Scientist: The target is a DUF732 domain-containing protein from Streptomyces, with this sequence: PKPSAAAPVKPATGNGIPSPDAGQQATLVRALRAVEPALVTKEDRAVSRARDVCTDIKGGKDAATVQRNARSRFEGGTVPSLTDDQAANIVTAVRSSFCG

The starting minibinder is: NDELEELKNDIKEELADKLIQILKRLGASDKLLAIAYKMENAVPVSTEEEGEKDFEKLLKEAKSKKIKKVIKKFKKRFFAVYN

A model of the two together, with the target as the first chain:
């Protein structure tokens, strides 16, 4: 199996769900921490949830659904509730770091 | 909280995450997945009774026999953590 497909020029992402590289992950984590530090206690889970948000974005769900799902994926436990503004900021963090 | 309780929570979180990944592959609805994510996020602070209620919500929301079967399989493993 091929571990990677290194190409000299790569079109924009949009085939399948991108995974953030190390720099993109740092950007995502920094943005999520600014929303609420408890969101990034386990960074690998935060990345997985962010990719699930990206799946909704790329799958063409409307903005309200994308935001509602982002809220439900990150809300709970040590973050018992998230505001609409926090949910919107989570979506922005995902778009600006690796999902577009 | 002692080290044993943290280990039990890690096991429950891992089981919940695996359940979520399988449910996604089976095409589970956003509503069902939301219940599953909330359950996983609650593991560090939820009681056994609260966990049981979460699995009841999952089974009630599940629409297909295949999805229900997977949820029941993981429920058994999840609650084995309590002995």
């Amino acid at each position: 199996p091929k571990p990677s497909a290194a190409a000299p020029v790569k079109p924009a992402t949009g085939n399948g769900i991108p995974s953030p590289d190390a720099g993109q992950q740092a950007t995502l984590v920094r943005a999520l921490r600014a929303v609420e530090p408890a969101l990034v206690t386990k960074e690998d889970r935060a990345v997985s949830r962010a990719r699930d948000v990206c799946t909704d974005i790329k799958g063409g769900k409307d903005a309200a659904t994308v935001q509602r799902n982002a809220r439900s994926r990150f809300e709970g436990g040590t973050v018992p509730s998230l505001t609409d503004d926090q949910a919107a900021n989570i979506v922005t963090a995902v778009r600006s770091s690796f999902c577009g | 909280n002692d080290e044993l309780e943290e280990l039990k929570n890690d096991i429950k979180e891992e089981l919940a995450d695996k359940l979520i990944q399988i449910l996604k592959r089976l095409g589970a609805s956003d509503k069902l997945l939301a219940i599953a994510y909330k359950m996983e996020n609650a593991v560090p602070v939820s009681t056994e009774e609260e966990g049981e209620k979460d699995f009841e919500k999952l089974l009630k929301e599940a629409k297909s026999k295949k999805i229900k079967k997977v949820i029941k399989k993981f429920k058994k493993r999840f609650f084995a953590v309590y002995n």

Colleague: Every structure and outcome here is a computed prediction, not a measurement.

Scientist: Is the variant with E13K, A34N and A42L predicted to bind the target more strongly?

Colleague: No, it is predicted to bind more weakly, with no reliable placement on the target. The binder's Glu13 forms salt bridges with target Lys42 and Arg45, which lysine would probably repel. Binder Ala34 and Ala42 only graze target Ser72 and Gly77, and larger residues might crowd them. No single mutation can be blamed.

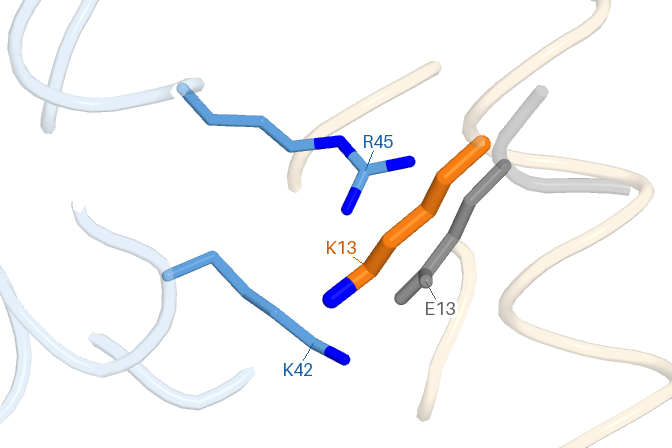
E13K near target Lys42 and Arg45, with the old side chain gray, the new one orange and target residues blue. Throughout, dashed lines are the polar contacts of just the one model drawn; the text counts only contacts that most of the models share.

Scientist: Suppose P44E is introduced into the binder. What happens to its binding?

Colleague: The prediction is little change. Binder Pro44, in a loop, has no lasting target contact, whereas glutamate pairs with target Lys42. Binder Tyr37 gains a hydrogen bond to target Arg73, but binder Glu40 loses its salt bridge to target Arg45, so gains and losses may cancel.

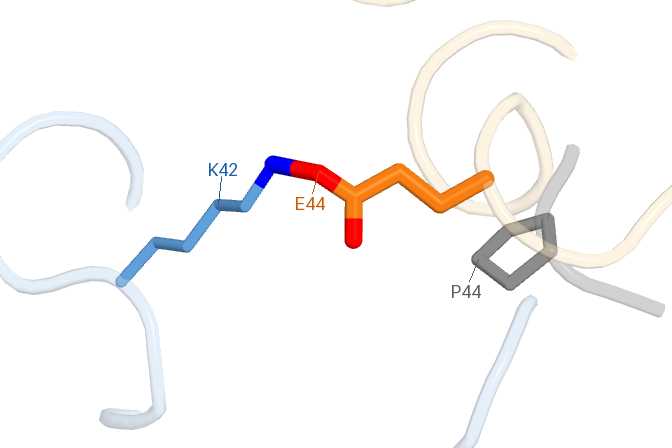
P44E beside target Lys42.

Scientist: Following F79M, how does the binder compare with the best design so far?

Colleague: It is expected to bind comparably. Neither phenylalanine nor methionine at this fourth-helix position keeps in contact with the target. Small shifts elsewhere, including a hydrogen bond from binder Gln21 to target Asp52, bring no clear benefit.

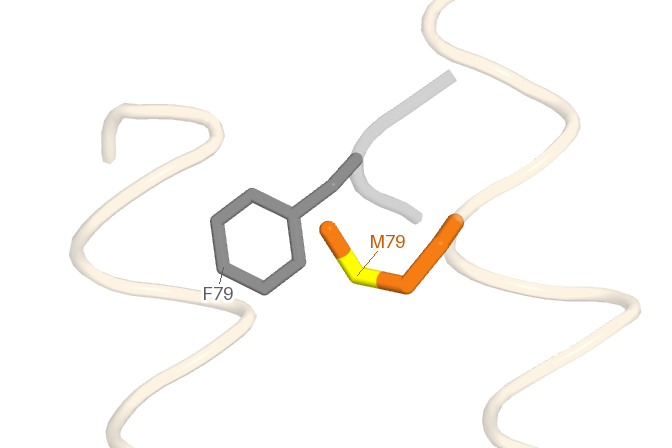
F79M, with no target residue close enough to draw.

Scientist: Do D30G, Y37V and A42L together strengthen predicted binding?

Colleague: No, it comes out far weaker, without a dependable binding position. In the binder's second helix, Asp30 pairs with target Lys61 and hydrogen-bonds to Asn69, while Tyr37 lies against target Arg49 and Arg73 and hydrogen-bonds to Asp52. Glycine and valine cannot reproduce those interactions, and both are poor helix formers. Those losses are plausible causes, though A42L may contribute.

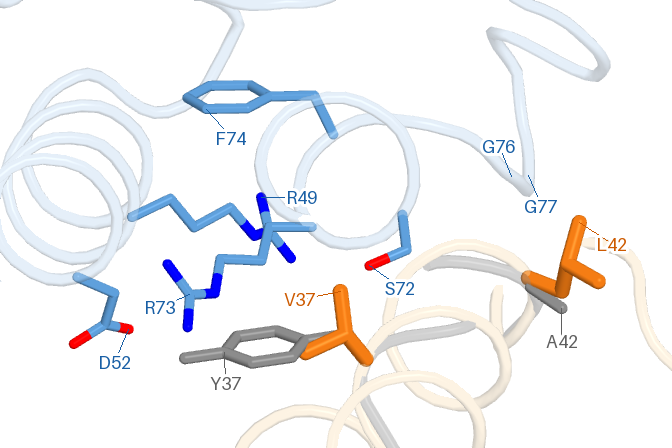
Y37V and A42L overlaid on the earlier complex, near target Arg49, Asp52, Arg73 and Gly77.

Scientist: Suppose the binder carries D10E, Y37N and E40D. What then?

Colleague: Predicted binding weakens greatly, and the placement becomes uncertain. Binder Asp10 pairs with target Lys42, and binder Glu40 with target Arg45 and Arg49. Both swaps preserve charge but alter reach, while asparagine removes Tyr37's ring from the target's arginines. Both variants lacking that ring fare badly, but neither isolates its role.

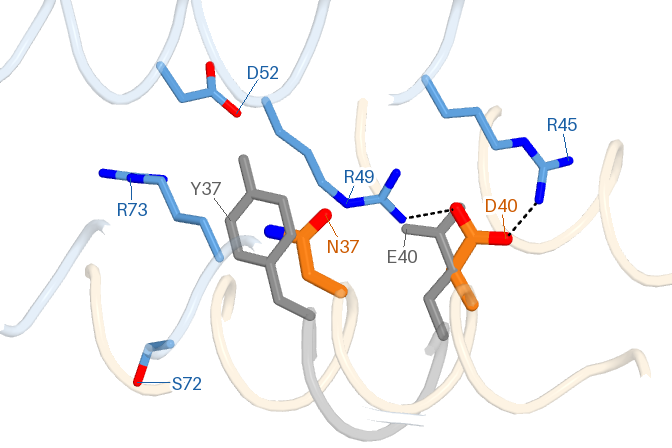
Y37N and E40D near target Arg45, Arg49, Asp52 and Arg73.

Scientist: After K38L, how does binding compare with the best design so far?

Colleague: It is predicted to be far worse, with no trustworthy arrangement of the complex. Binder Lys38, in the second helix, only brushes target Glu75, which hardly explains so large an effect. Perhaps its positive charge matters near that acid, or leucine disturbs the binder itself.

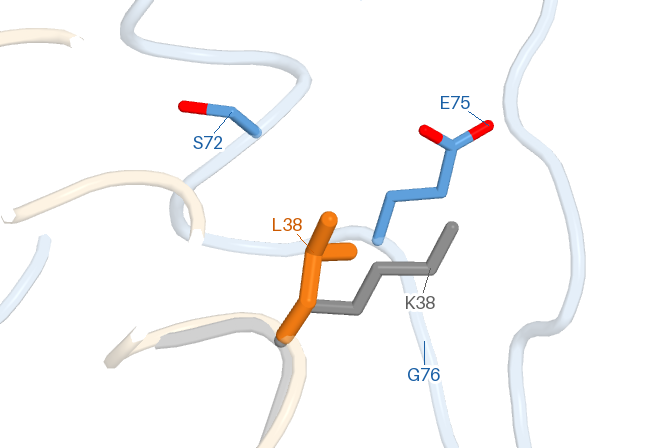
K38L overlaid on the earlier complex, near target Ser72, Glu75 and Gly76.

Scientist: Is the variant with D2K, L15I and M39I predicted to bind more strongly?

Colleague: Yes, it appears to, and it becomes the best design so far, with all three mutations carried forward. Binder positions 2 and 15 lie in the first helix and 39 in the second, and none steadily contacts the target before or after. Contacts don't explain the gain; altered internal packing or overall charge might.

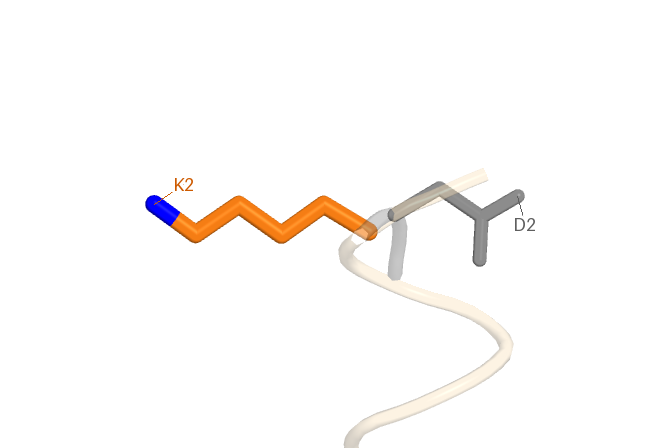
D2K, with no target residue close enough to draw.

Scientist: Suppose Q21N is added. What happens?

Colleague: Probably little change in predicted binding. Binder Gln21, in the first helix, just grazes target Ser48, and the shorter asparagine makes no lasting contact. That touch seems dispensable.

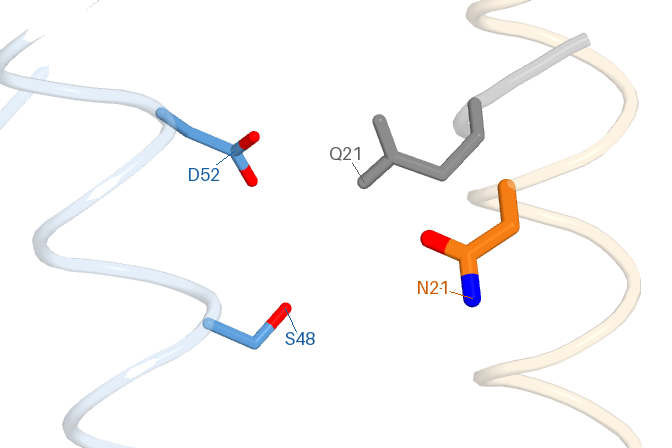
Q21N near target Ser48 and Asp52.

Scientist: Following D10E, I39M and V45K, how does the binder compare?

Colleague: It is modelled as binding worse than the best design so far. The binder's salt bridge from position 10 to target Lys42 fades to a faint touch. In the binder's loop, Val45 rests against target Gly77, whereas lysine lies against Thr78. Position 39 reverts to methionine, still without steady contact, and binder Asp30 loses its hydrogen bond to target Asn69. Any of the mutations could contribute.

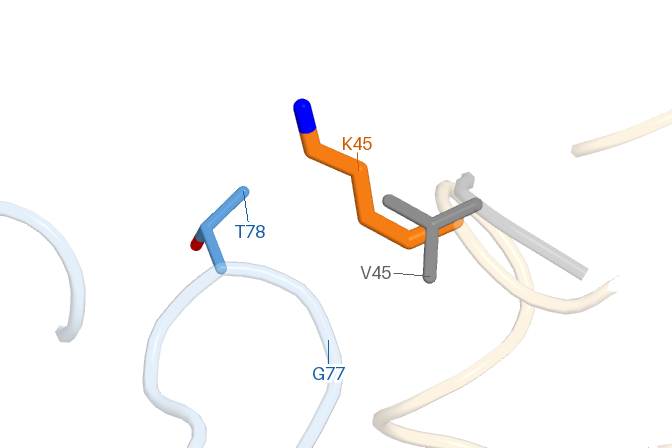
V45K beside target Gly77 and Thr78.

Scientist: Is D10E alone predicted to strengthen binding?

Colleague: No, it appears comparable. The longer glutamate again only skims target Lys42, so the binder seems able to spare that salt bridge. This suggests the previous decline involves I39M, V45K or the combination.

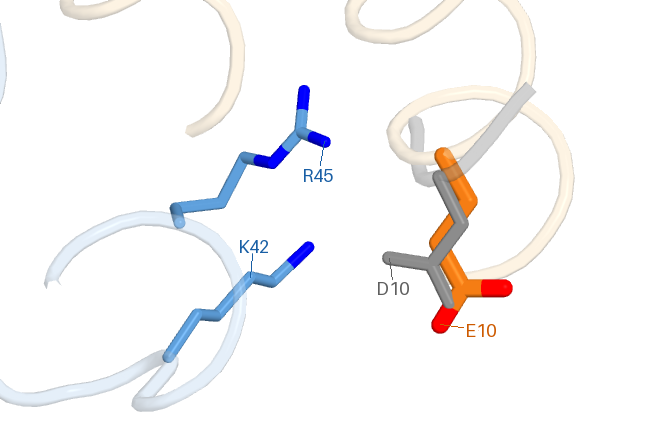
D10E near target Lys42 and Arg45.

Scientist: Suppose N9H is introduced. What does that do?

Colleague: Predicted binding stays about the same. Binder Asn9, in the first helix, has no stable target contact, and histidine only brushes target Lys42, apparently too lightly to matter.

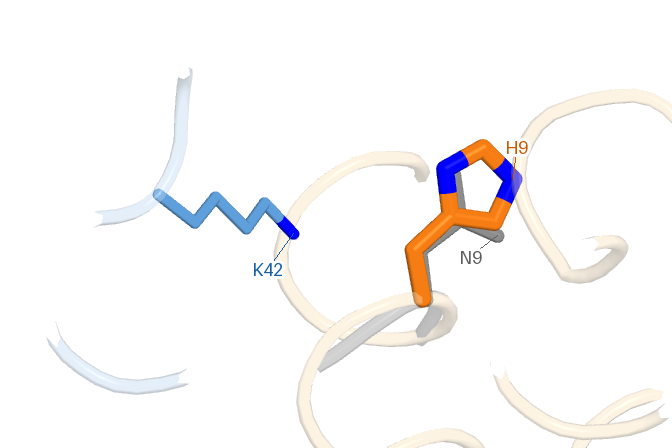
N9H near target Lys42.

Scientist: With N9Q, D10K and N41E, how does the variant compare with the best design so far?

Colleague: It is predicted to bind worse, in a shifted position. Binder Asn41, in the second helix, hydrogen-bonds to target Arg49 and the backbone of Arg73 and Glu75, and nestles against Gly76. Glutamate keeps none of this, perhaps because it cannot donate hydrogen bonds. Binder Lys10 loses the pairing with target Lys42 and grazes target Asp44, while binder Gln9 makes no steady contact. The first helix finds new contacts, but binder Lys24 and Asp30 lose their salt bridges to target Asp52 and Lys61. The mutations' effects cannot be separated.

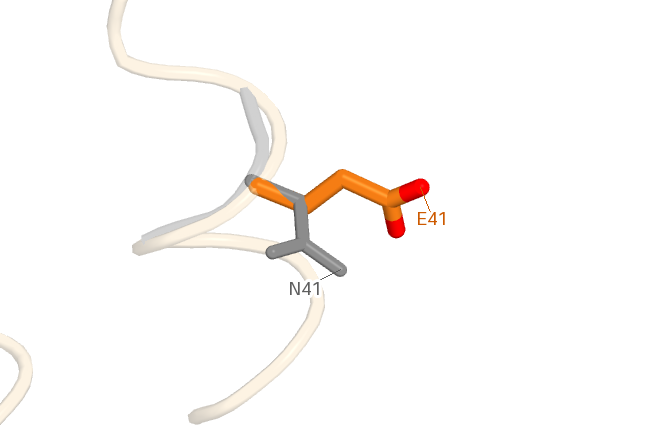
N41E, with no target residue close enough to draw.

Scientist: Is the N41F variant predicted to bind more strongly?

Colleague: No, it appears to bind far more weakly, with no convincing placement. Phenylalanine cannot make Asn41's hydrogen bonds, and its ring may crowd the target loop around Gly76. As a lone mutation, it supports the idea that this site wants a compact amide, able both to donate and to accept hydrogen bonds.

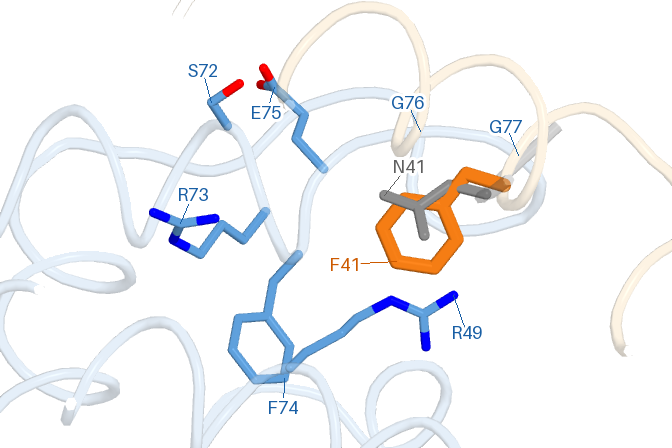
N41F near target Arg49, Arg73, Glu75 and Gly76.

Scientist: Suppose K24R is introduced. What happens to binding?

Colleague: It is predicted to improve greatly, and this becomes the best design so far. Binder Lys24, in the first helix, forms a salt bridge with target Asp52. Arginine keeps that, adds one to Asp56, hydrogen-bonds to the Asp52 backbone and lies against Asp52 and Thr55. Its broad guanidinium group probably suits these acids on neighboring helical turns. Binder Asp17 also gains salt bridges to target Arg45 and Arg73, although binder Glu13 loses its bridge to Arg45 and Tyr37 its hydrogen bond to Asp52.

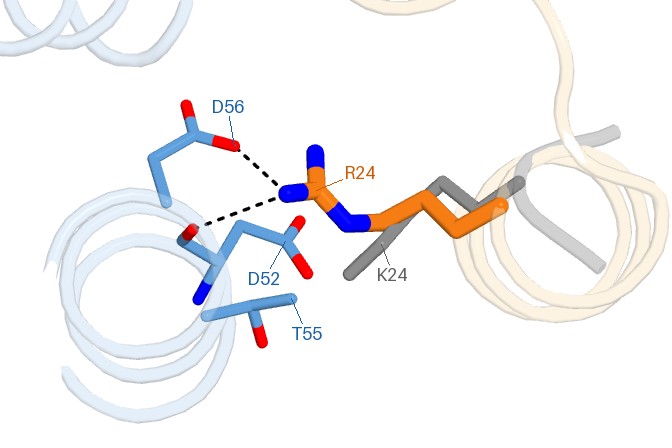
K24R beside target Asp52, Thr55 and Asp56.

Scientist: Following V45H, how does the binder compare with that design?

Colleague: It is expected to bind worse. Histidine keeps valine's contact with target Gly77 and adds a hydrogen bond to Thr78, but binder Pro44 no longer rests against Thr78. The bulkier residue may spoil the fit between the loops, which would also be consistent with the variant containing V45K.

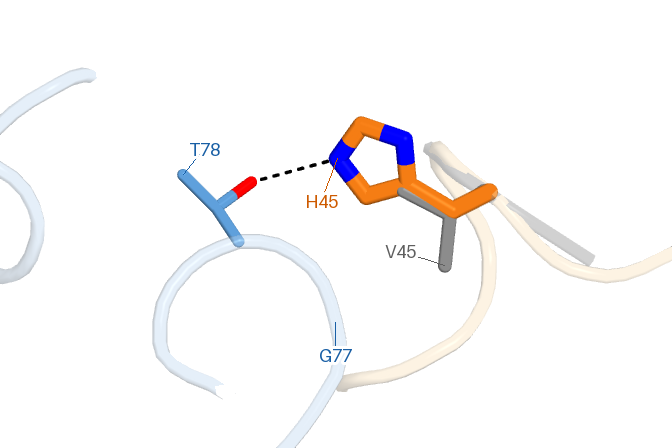
V45H beside target Gly77 and Thr78.

Scientist: Does E6R give stronger predicted binding?

Colleague: No, it appears comparable. Neither residue at this first-helix position holds a target contact. Binder Gln21 gains a hydrogen bond to target Asp52, and binder Asp30 is no longer close to the like-charged target Asp56, without evident benefit.

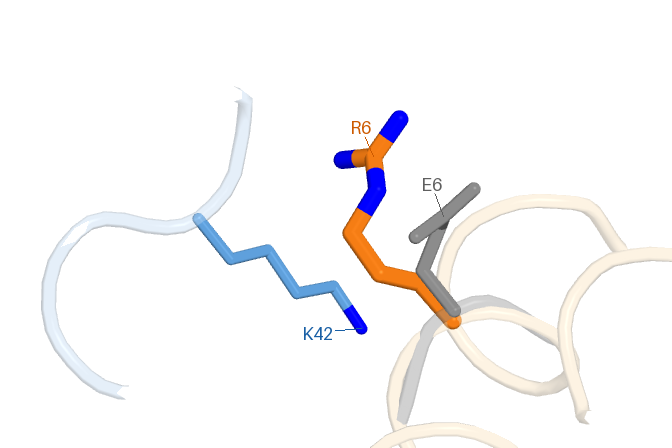
E6R near target Lys42.

Scientist: Suppose D17E, E40G and N41G are introduced together. What follows?

Colleague: Predicted binding becomes far weaker, and the binder has no reliable placement. Binder Asp17 pairs with target Arg45 and Arg73 and hydrogen-bonds to Ser48, a geometry the longer glutamate may disturb. The glycines remove Glu40's salt bridges to target Arg45, Arg49 and Arg73 along with Asn41's side-chain hydrogen bonds, and may loosen the helix. Their individual shares are unknown.

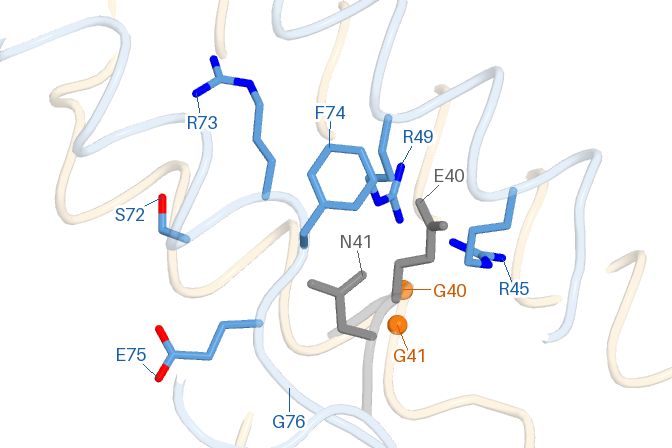
E40G and N41G near target Arg45, Arg49, Arg73, Glu75 and Gly76.

Scientist: Which design is best overall?

Colleague: The one carrying D2K, L15I, K24R and M39I, which has a confidently modelled interface and is predicted to bind far better than the start. Its sequence is: NKELEELKNDIKEEIADKLIQILRRLGASDKLLAIAYKIENAVPVSTEEEGEKDFEKLLKEAKSKKIKKVIKKFKKRFFAVYN

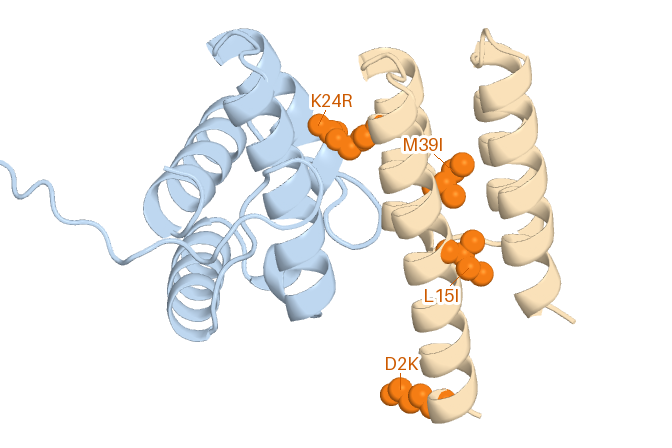
The final complex, with the target pale blue, the binder pale orange and side chains that differ from the start as orange spheres.

Scientist: What does this target want from a binder?

Colleague: The predictions favor arginine at binder position 24, facing target Asp52 and Asp56, and compact, polar Asn41 against target Arg49 and the backbone from Arg73 to Gly76. Lone mutations support both, and also favor Lys38 over leucine and Val45 over histidine.

The modelled interface also relies on binder acids facing target bases: Glu13 at Lys42, Asp17 and Glu40 at the arginine cluster, and Asp30 at Lys61. The binder's aromatic Tyr37 covers target Ser72 and Arg73. These positions change only in combinations, so their individual importance is less certain.

The predictions argue against bulk at binder positions 41 and 45 and, more tentatively, against reversing interface charges or shrinking the second helix's contacting side chains. Extra contacts at the margins are not enough: the large predicted gain comes from extending an existing salt bridge into a wider network.